The target is a GNAT family acetyltransferase from Staphylococcus.

Target sequence: MDYRFERVTTEQVELLRRVSIETFEDAYREDDEDDQYFQDYIDSAFSYESLTREVTHSQSQFYLLVVEGRVAGYFKLNVGNAQTVDKGEDYAEIQRIYLYETYHGQHLGQLMFDKALKLAREADKTAIWLGVWPKNRQAIHFYKKQGMAKTGTLDFVMGGHVEEDDLMEMPIATDRLKQ

Starting minibinder: QSLPFDYPMRQDIYAAANILKNNPEFAGMSEDEALELVREKLIEMGYSEEFLDKMEPFIRETIRYFKEKAQ

Predicted complex (target, then binder):
């Protein structure tokens, strides 16, 4: 399998936007229920303006996974103040990690996760983290296979209800810390 | 396998909640002051004004919840 990772630049924001929307639809669209909320989210979070700001943020990075000349998926890695939770300077966050549905079951999620780990290690981070909805059993199974474990919860309120997502973490080995 | 629509928005709302939890001055803020704080921090994290305008009702709900819980 011929593949490469390509860091997203400002010249590629429209490509990132299309990939983000299409992989989001693959992951979340079931039917027409709540179409207005779904469409409002896509229009806001994946707008050209929003993605341009994220791509140009010095503490976040987007990477495309390109397989045999086609974009198979992407991920977003955050450090420092770009993290969605203040985990401090020792952590990196995988905020987004998505594959087109047609690329599932080919170990490509593993390739993206391994790239995110490599980037975090190169940035001198000692742990990687993410939040995941506890009912997303497939994603949780995948993250556990990578060596992640639940270390806590991410508590918040939505629609008048207290919600809890899983906080998952994994240590990143470094030569200076292997003692 | 499909995920519920709410998952990506959950991360964004949790980001707002975490900002409030980690600010010791929050208890003395009005709702509008807390909203300004949350928006400022989310902009530093990379969020656009356009997205935050759409999120505002959810951010305000989060602020009200934590203020009521503190009482």
């Amino acid at each position: 399998m011929d593949y490469r990772f390509e860091r997203v630049t400002t010249e590629q924001v429209e490509l990132l936007r299309r990939v983000s929307i299409e992989t989001f639809e693959d992951a979340y669209r079931e039917d027409d229920e709540d179409d207005q909320y779904f469409q409002d989210y896509i229009d806001s979070a994946f707008s050209y303006e929003s993605l341009t700001r994220e791509v140009t943020h010095s503490q976040s990075q987007f990477y495309l996974l390109v397989v045999e000349g086609r974009v198979a998926g992407y991920f977003k890695l955050n450090v420092g103040n770009a993290q969605t939770v203040d985990k401090g300077e020792d952590y990196a966050e995988i905020q987004r990690i998505y594959l087109y549905e047609t690329y599932h079951g080919q170990h490509l999620g593993q390739l993206m996760f391994d790239k995110a780990l490599k980037l975090a290690r190169e940035a001198d981070k000692t742990a990687i983290w993410l939040g995941v909805w506890p009912k997303n059993r497939q994603a949780i199974h995948f993250y556990k296979k990578q060596g992640m474990a639940k270390t806590g919860t991410l508590d918040f309120v939505m629609g008048g209800h207290v919600e809890e997502d899983d906080l998952m973490e994994m240590p990143i080995a470094t030569d200076r810390l292997k003692q | 396998q499909s995920l519920p629509f709410d998952y990506p928005m959950r991360q964004d709302i949790y980001a707002a909640a975490n900002i409030l939890k980690n600010n010791p001055e929050f208890a003395g803020m009005s709702e509008d002051e807390a909203l300004e704080l949350v928006r400022e921090k989310l902009i530093e994290m990379g969020y656009s004004e356009e997205f935050l305008d759409k999120m505002e009702p959810f951010i305000r709900e989060t602020i009200r919840y934590f203020k009521e819980k503190a009482q």

Every structure and outcome here is a computer prediction, and none was measured in a lab.

## Mutant 1: Asn18→Lys

Asn18, in the binder's first helix, rested against Val85 in a target loop. The predicted interface for Asn18→Lys was far worse than that of the starting design, which remained the current lead. No reliable binding pose emerged. A long, charged side chain may be a poor neighbor for this valine.

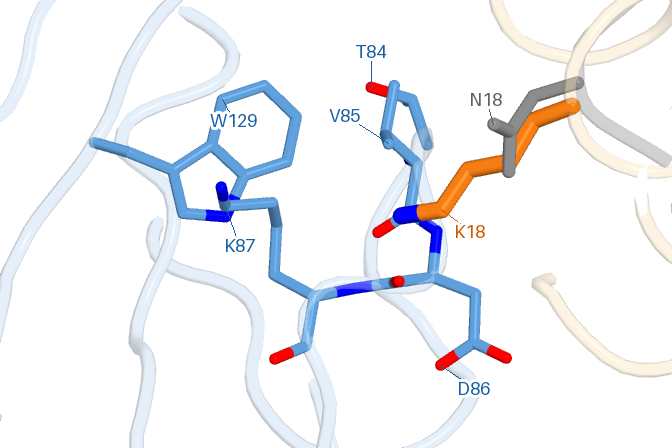
Asn18→Lys overlaid on the earlier pose near target Val85 and Asp86, with the old side chain gray, the new one orange and target residues blue. In every panel, a dashed line is a polar contact in that particular model; a bond that most other predictions lack is treated as absent in the text.

## Mutant 2: Leu3→Gln

Leu3, in the binder's N-terminal loop, had no steady contact with the target. The binder bearing Leu3→Gln underperformed the current lead in the prediction. Its placement on the target became uncertain, which the contacts do not explain.

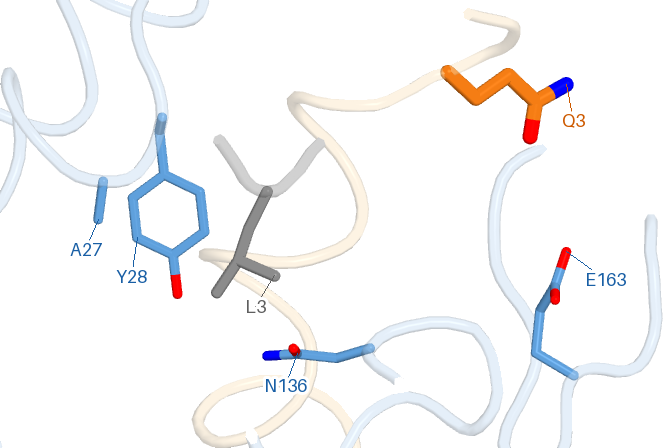
Leu3→Gln overlaid on the earlier pose, with target Ala27 and Tyr28.

## Mutant 3: Phe51→Leu

Phe51, in the binder's fourth helix, packed against Tyr41, Ser44 and Ala45 on a target helix. The Phe51→Leu mutant was predicted to be a far better binder and became the current lead.

Leucine kept all three partners, but the interface shifted around it. The binder's Pro8 traded target Tyr41 for Ile42, its Asn18 gained a hydrogen bond to the backbone of target Asp86, and target Ser44 touched binder Glu50 instead of Lys54. A smaller hydrophobic side chain probably let the two proteins settle together more comfortably.

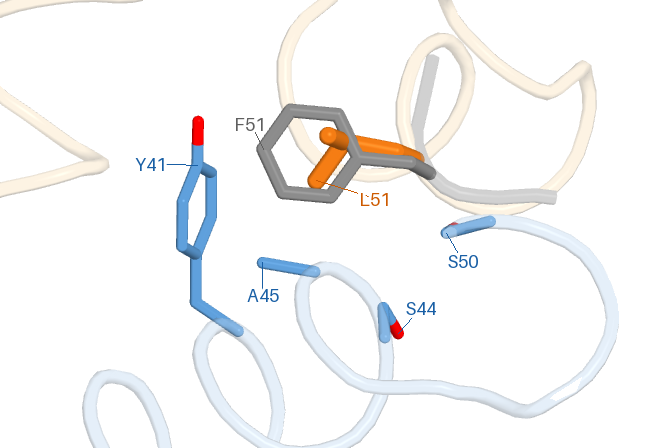
Phe51→Leu with target Tyr41, Ser44 and Ala45.

## Mutant 4: Glu61→Gln

Glu61, in the binder's fourth helix, lay against target Val157, Met158 and Gly159 and hydrogen-bonded to the backbone of Gly159 and Gly160. Changing it to glutamine sharply impaired predicted binding, and the edit was dropped.

The mutant had no dependable pose. Glutamine is about the size of glutamate but neutral, so the glycine loop may favor a charged carboxylate, a strong acceptor for backbone NH groups.

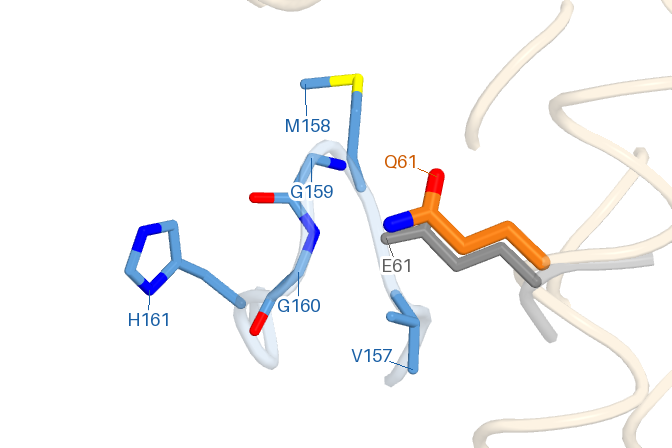
Glu61→Gln overlaid on the earlier pose, with target Val157 through His161.

## Mutant 5: Ile13→Val

The binder's Ile13, in helix 1, packed against Phe156 and Met158 on a target strand. With Ile13→Val, the modelled interface was much worse than the current lead's. No convincing pose was found. Valine is just one carbon smaller, which suggests that this hydrophobic patch needs isoleucine's full reach.

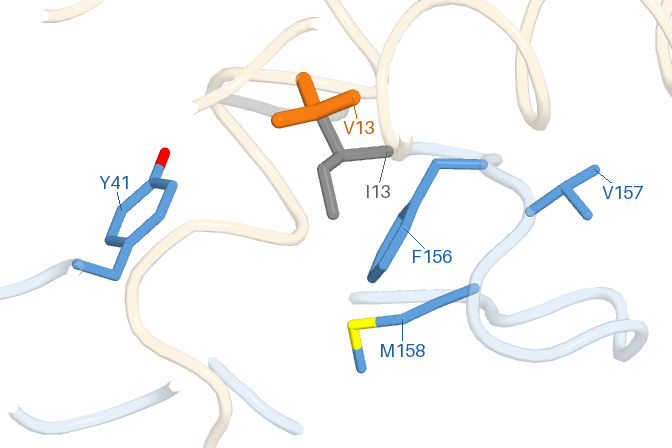
Ile13→Val overlaid on the earlier pose, with target Phe156 and Met158.

## Mutant 6: Gly46→Asp

Gly46, in the loop after the binder's third helix, only grazed target Arg53, Glu54 and His57. The binder carrying Gly46→Asp was predicted to fall far short of the current lead.

Aspartate touched Arg53, but the backbone of binder Ile43 lost its hydrogen bond to that arginine. The binder's Pro8 and Asn18 also lost their links to target Ile42 and Asp86. Glycine can adopt backbone angles that strain other residues, and this turn may depend on that freedom.

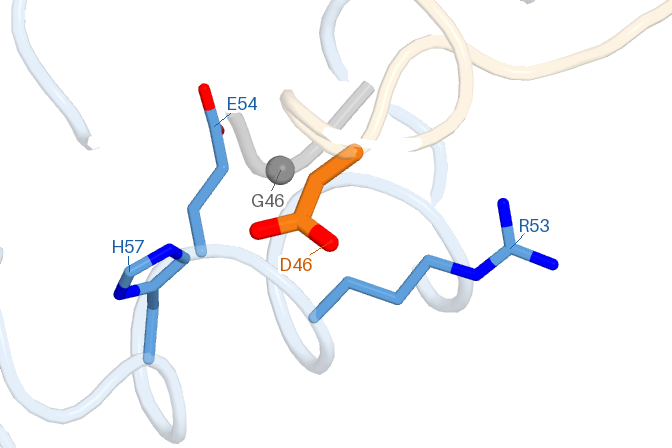
Gly46→Asp with target Arg53, Glu54 and His57.

## Mutant 7: Gln11→Asp

Gln11, in the binder's first helix, hydrogen-bonded to the backbone of target Gln95. The Gln11→Asp mutant was a far worse binder than the current lead by prediction, and it could not be placed with confidence. Aspartate is shorter and lacks glutamine's hydrogen-bond donor, so it probably could not preserve that link.

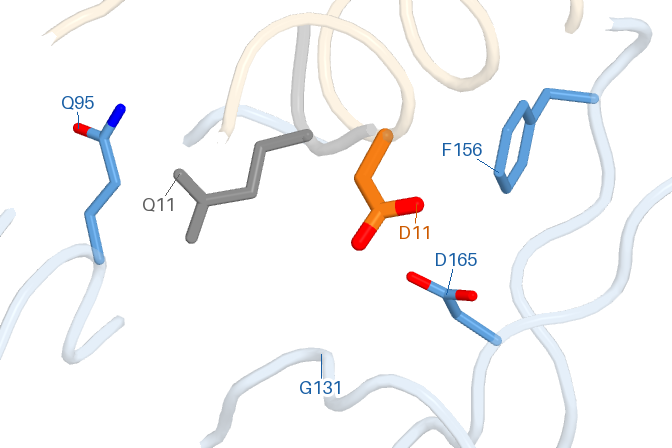
Gln11→Asp overlaid on the earlier pose, with target Gln95, Gly131 and Asp165.

## Mutant 8: Asp6→Ser

Asp6, just ahead of the binder's first helix, used its backbone to hydrogen-bond to target Tyr98. Replacing it with serine weakened predicted binding, so the current lead stood.

Serine only brushed target Tyr28. The binder's Pro8, Tyr14 and Asn18 lost contacts with target Ile42, Asp165 and Asp86, respectively. Aspartate often stabilizes the start of a helix, and the swap may have subtly repositioned this one.

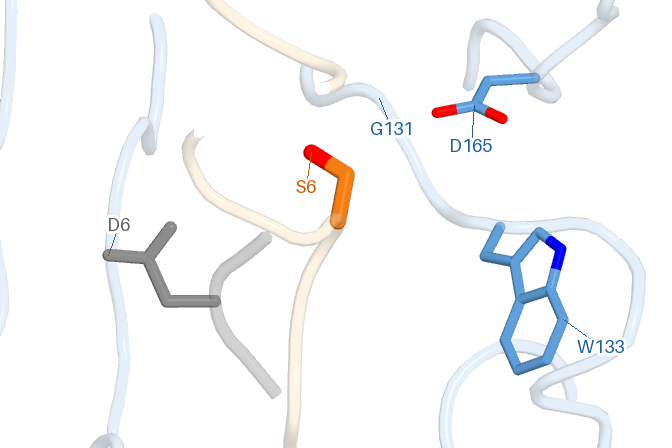
Asp6→Ser, with the old binder overlaid on the new pose near target Gly131, Trp133 and Asp165.

## Mutant 9: Lys54→Ala

Lys54, in the binder's fourth helix, lay against target Tyr41 while its backbone hydrogen-bonded to target Tyr37. The computed interface for Lys54→Ala was far poorer than the current lead's, with no trustworthy pose. Alanine retains the backbone, so the likelier loss was lysine's long carbon chain, which can cover an aromatic ring.

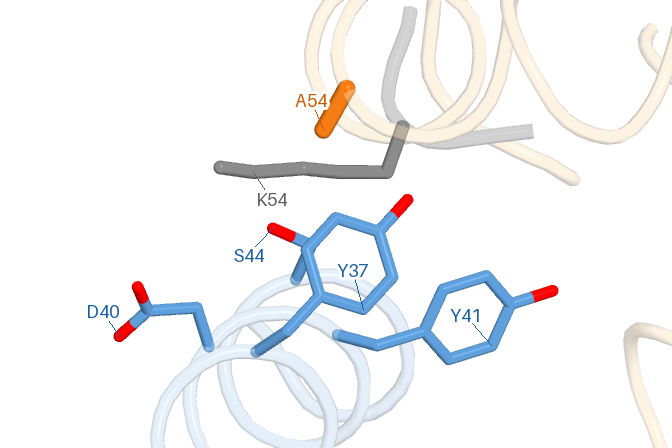
Lys54→Ala overlaid on the earlier pose, with target Tyr37, Asp40 and Tyr41.

## Mutant 10: Ala17→Leu

Ala17, in the binder's first helix, sat against target Phe156. The binder bearing Ala17→Leu was predicted to perform much worse than the current lead. Its pose was unresolved. The helix may run so close to Phe156 that there is little room beyond a methyl group.

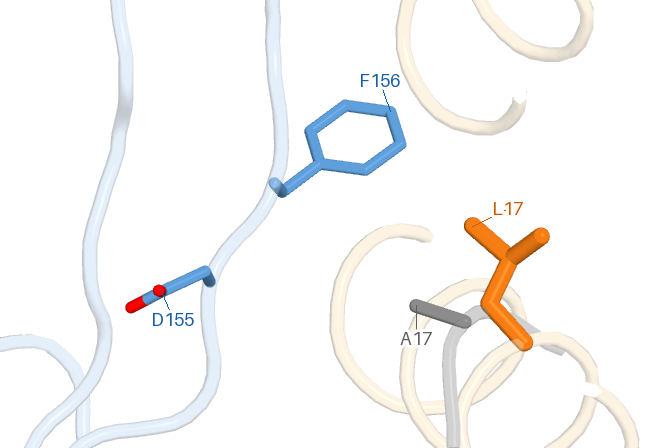
Ala17→Leu with target Asp155 and Phe156.

## Mutant 11: Thr62→Gln

Thr62, in the binder's fourth helix, barely reached target Val157. The Thr62→Gln mutant was a better binder in the prediction and became the current lead.

Glutamine packed against Val157 and hydrogen-bonded to its backbone, while the binder's Glu61 lost its packing against target Gly159. The longer side chain likely helped by bringing an amide within reach of the strand's exposed backbone.

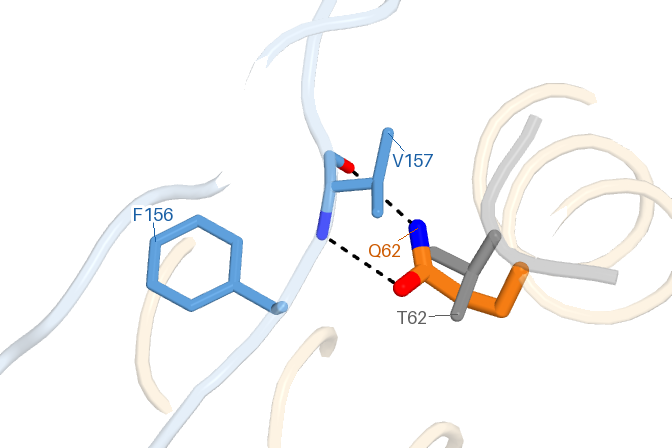
Thr62→Gln with target Phe156 and Val157.

## Mutant 12: Tyr7→Gln

In the current lead, Tyr7 in helix 1 packed against target Val132 and Trp133 and hydrogen-bonded to the backbone of Gly131. Changing it to glutamine had about no net effect on predicted binding, and the edit was not kept.

Glutamine made no steady contact. The binder's Pro8 also lost target Ile42, while the backbone of binder Gln1 gained a hydrogen bond to target His104. Tyrosine's contacts apparently mattered less than their appearance suggested.

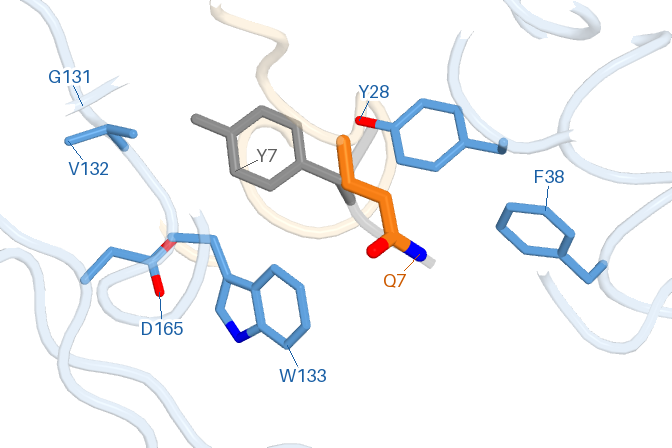
Tyr7→Gln with target Gly131, Val132 and Trp133.

## Mutant 13: Phe58→Tyr

Phe58, in the binder's fourth helix, packed against target Tyr37. The predicted interface for Phe58→Tyr was far worse than the current lead's.

The new ring hardly touched Tyr37. The binder's Pro8 moved from target Ile42 to Tyr41, and binder Met9 and Ser48 lost target Phe38 and Glu49. A new salt bridge from binder Lys54 to target Asp40 did not compensate. The added hydroxyl may have been hard to accommodate, nudging the helices out of place.

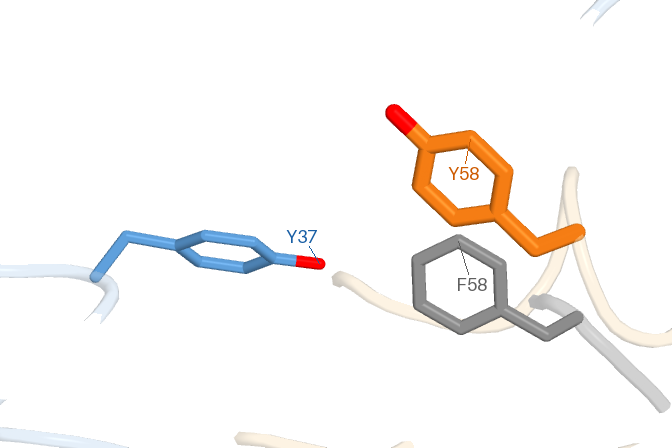
Phe58→Tyr with target Tyr37.

## Mutant 14: Glu61→Lys

The binder's Glu61 still touched target Val157 and Met158 and hydrogen-bonded to the backbone of Gly159 and Gly160. The binder with Glu61→Lys was predicted to underperform the current lead.

Lysine made no steady contact with the target. Like glutamine, it removed the carboxylate that seems to suit the glycine loop. The contacts do not explain why this drop was milder.

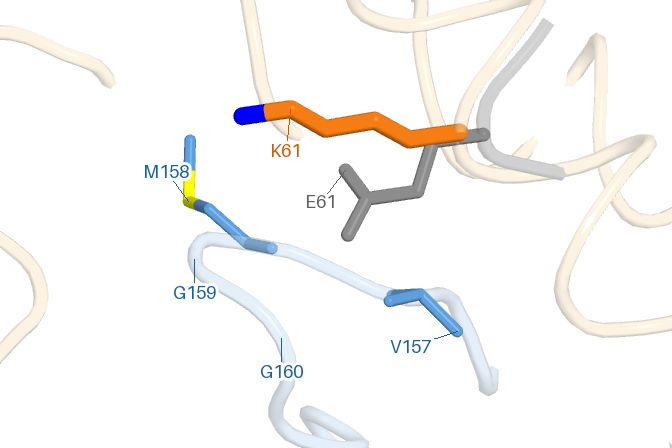
Glu61→Lys with target Val157, Met158, Gly159 and Gly160.

## Mutant 15: Met45→Lys

Met45, in the binder's third helix, packed against Thr84 in a target loop. The Met45→Lys mutant was predicted to bind better and became the current lead.

Lysine packed against target Asn81, hydrogen-bonded to the backbone of Asn81 and Gln83, and formed a salt bridge with Asp86. Backbone carbonyls and a nearby acid make a natural home for a positive charge, which probably outweighed methionine's hydrophobic contact.

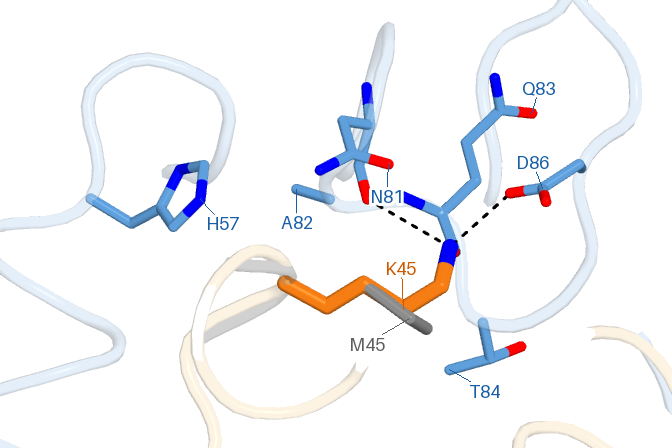
Met45→Lys with target Asn81, Gln83, Thr84 and Asp86.

## Mutant 16: Tyr7→Phe

The binder's Tyr7 still lay against target Val132 and Trp133, with a hydrogen bond to the backbone of Gly131. Changing it to phenylalanine left predicted binding about the same, so tyrosine stayed. The ring kept its packing but lost the hydrogen bond. Together with the glutamine mutant, this suggests a tolerant position.

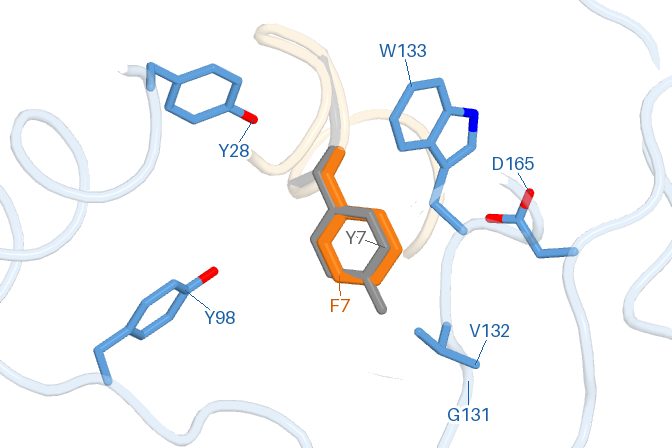
Tyr7→Phe with target Gly131, Val132 and Trp133.

## Mutant 17: Phe66→Met

Phe66, in the binder's fourth helix, had no steady target contact. The modelled interface for Phe66→Met roughly matched the current lead's, and the edit was not kept. Methionine made no steady contact either, as expected for a position outside the interface. The binder's Tyr7 lost target Val132 at no evident cost.

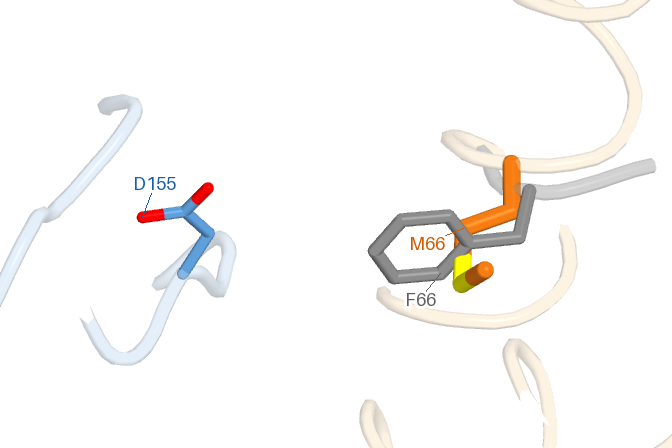
Phe66→Met with target Asp155.

## The final design

The best design carried Phe51→Leu, Thr62→Gln and Met45→Lys. Its predicted interface was confident and far better than the starting design's.

Final sequence: QSLPFDYPMRQDIYAAANILKNNPEFAGMSEDEALELVREKLIEKGYSEELLDKMEPFIREQIRYFKEKAQ

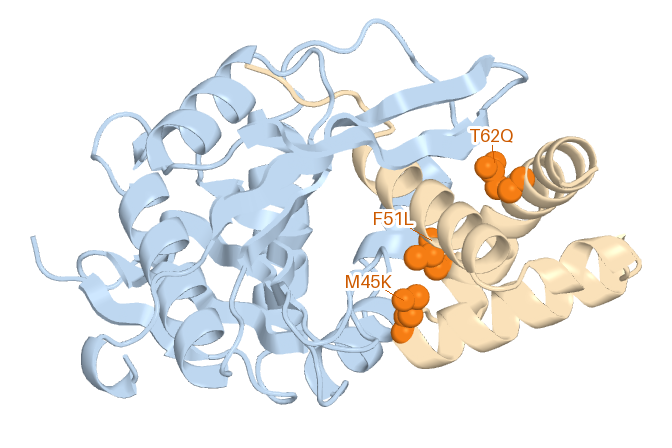
The final complex, with the target pale blue, the binder pale orange and the side chains that differ from the start as orange spheres.

## What this target wants

The predictions favor closely fitted hydrophobic side chains on two surfaces. Against target Phe156 and Met158, the binder did best with isoleucine at 13 and a small alanine at 17. Along the target helix running through Tyr37 to Ala45, they favor leucine at binder position 51, phenylalanine at 58 and lysine's long chain at 54.

They also favor polar groups that reach the target's backbone: binder Gln11 to Gln95, Glu61 to Gly159 and Gly160, Gln62 to Val157, and Lys45 to Asn81 and Gln83, with a salt bridge to Asp86. Binder positions 7 and 66 tolerated the changes tried.

The predictions argue against shrinking binder residues 13 or 54, enlarging 17, adding a hydroxyl at 58, removing the acid at 61, or placing aspartate at 11 or lysine at 18. They also favor keeping Leu3, Asp6 and Gly46 in the binder's loops, where edits were costly even though those side chains had little direct contact with the target at the time.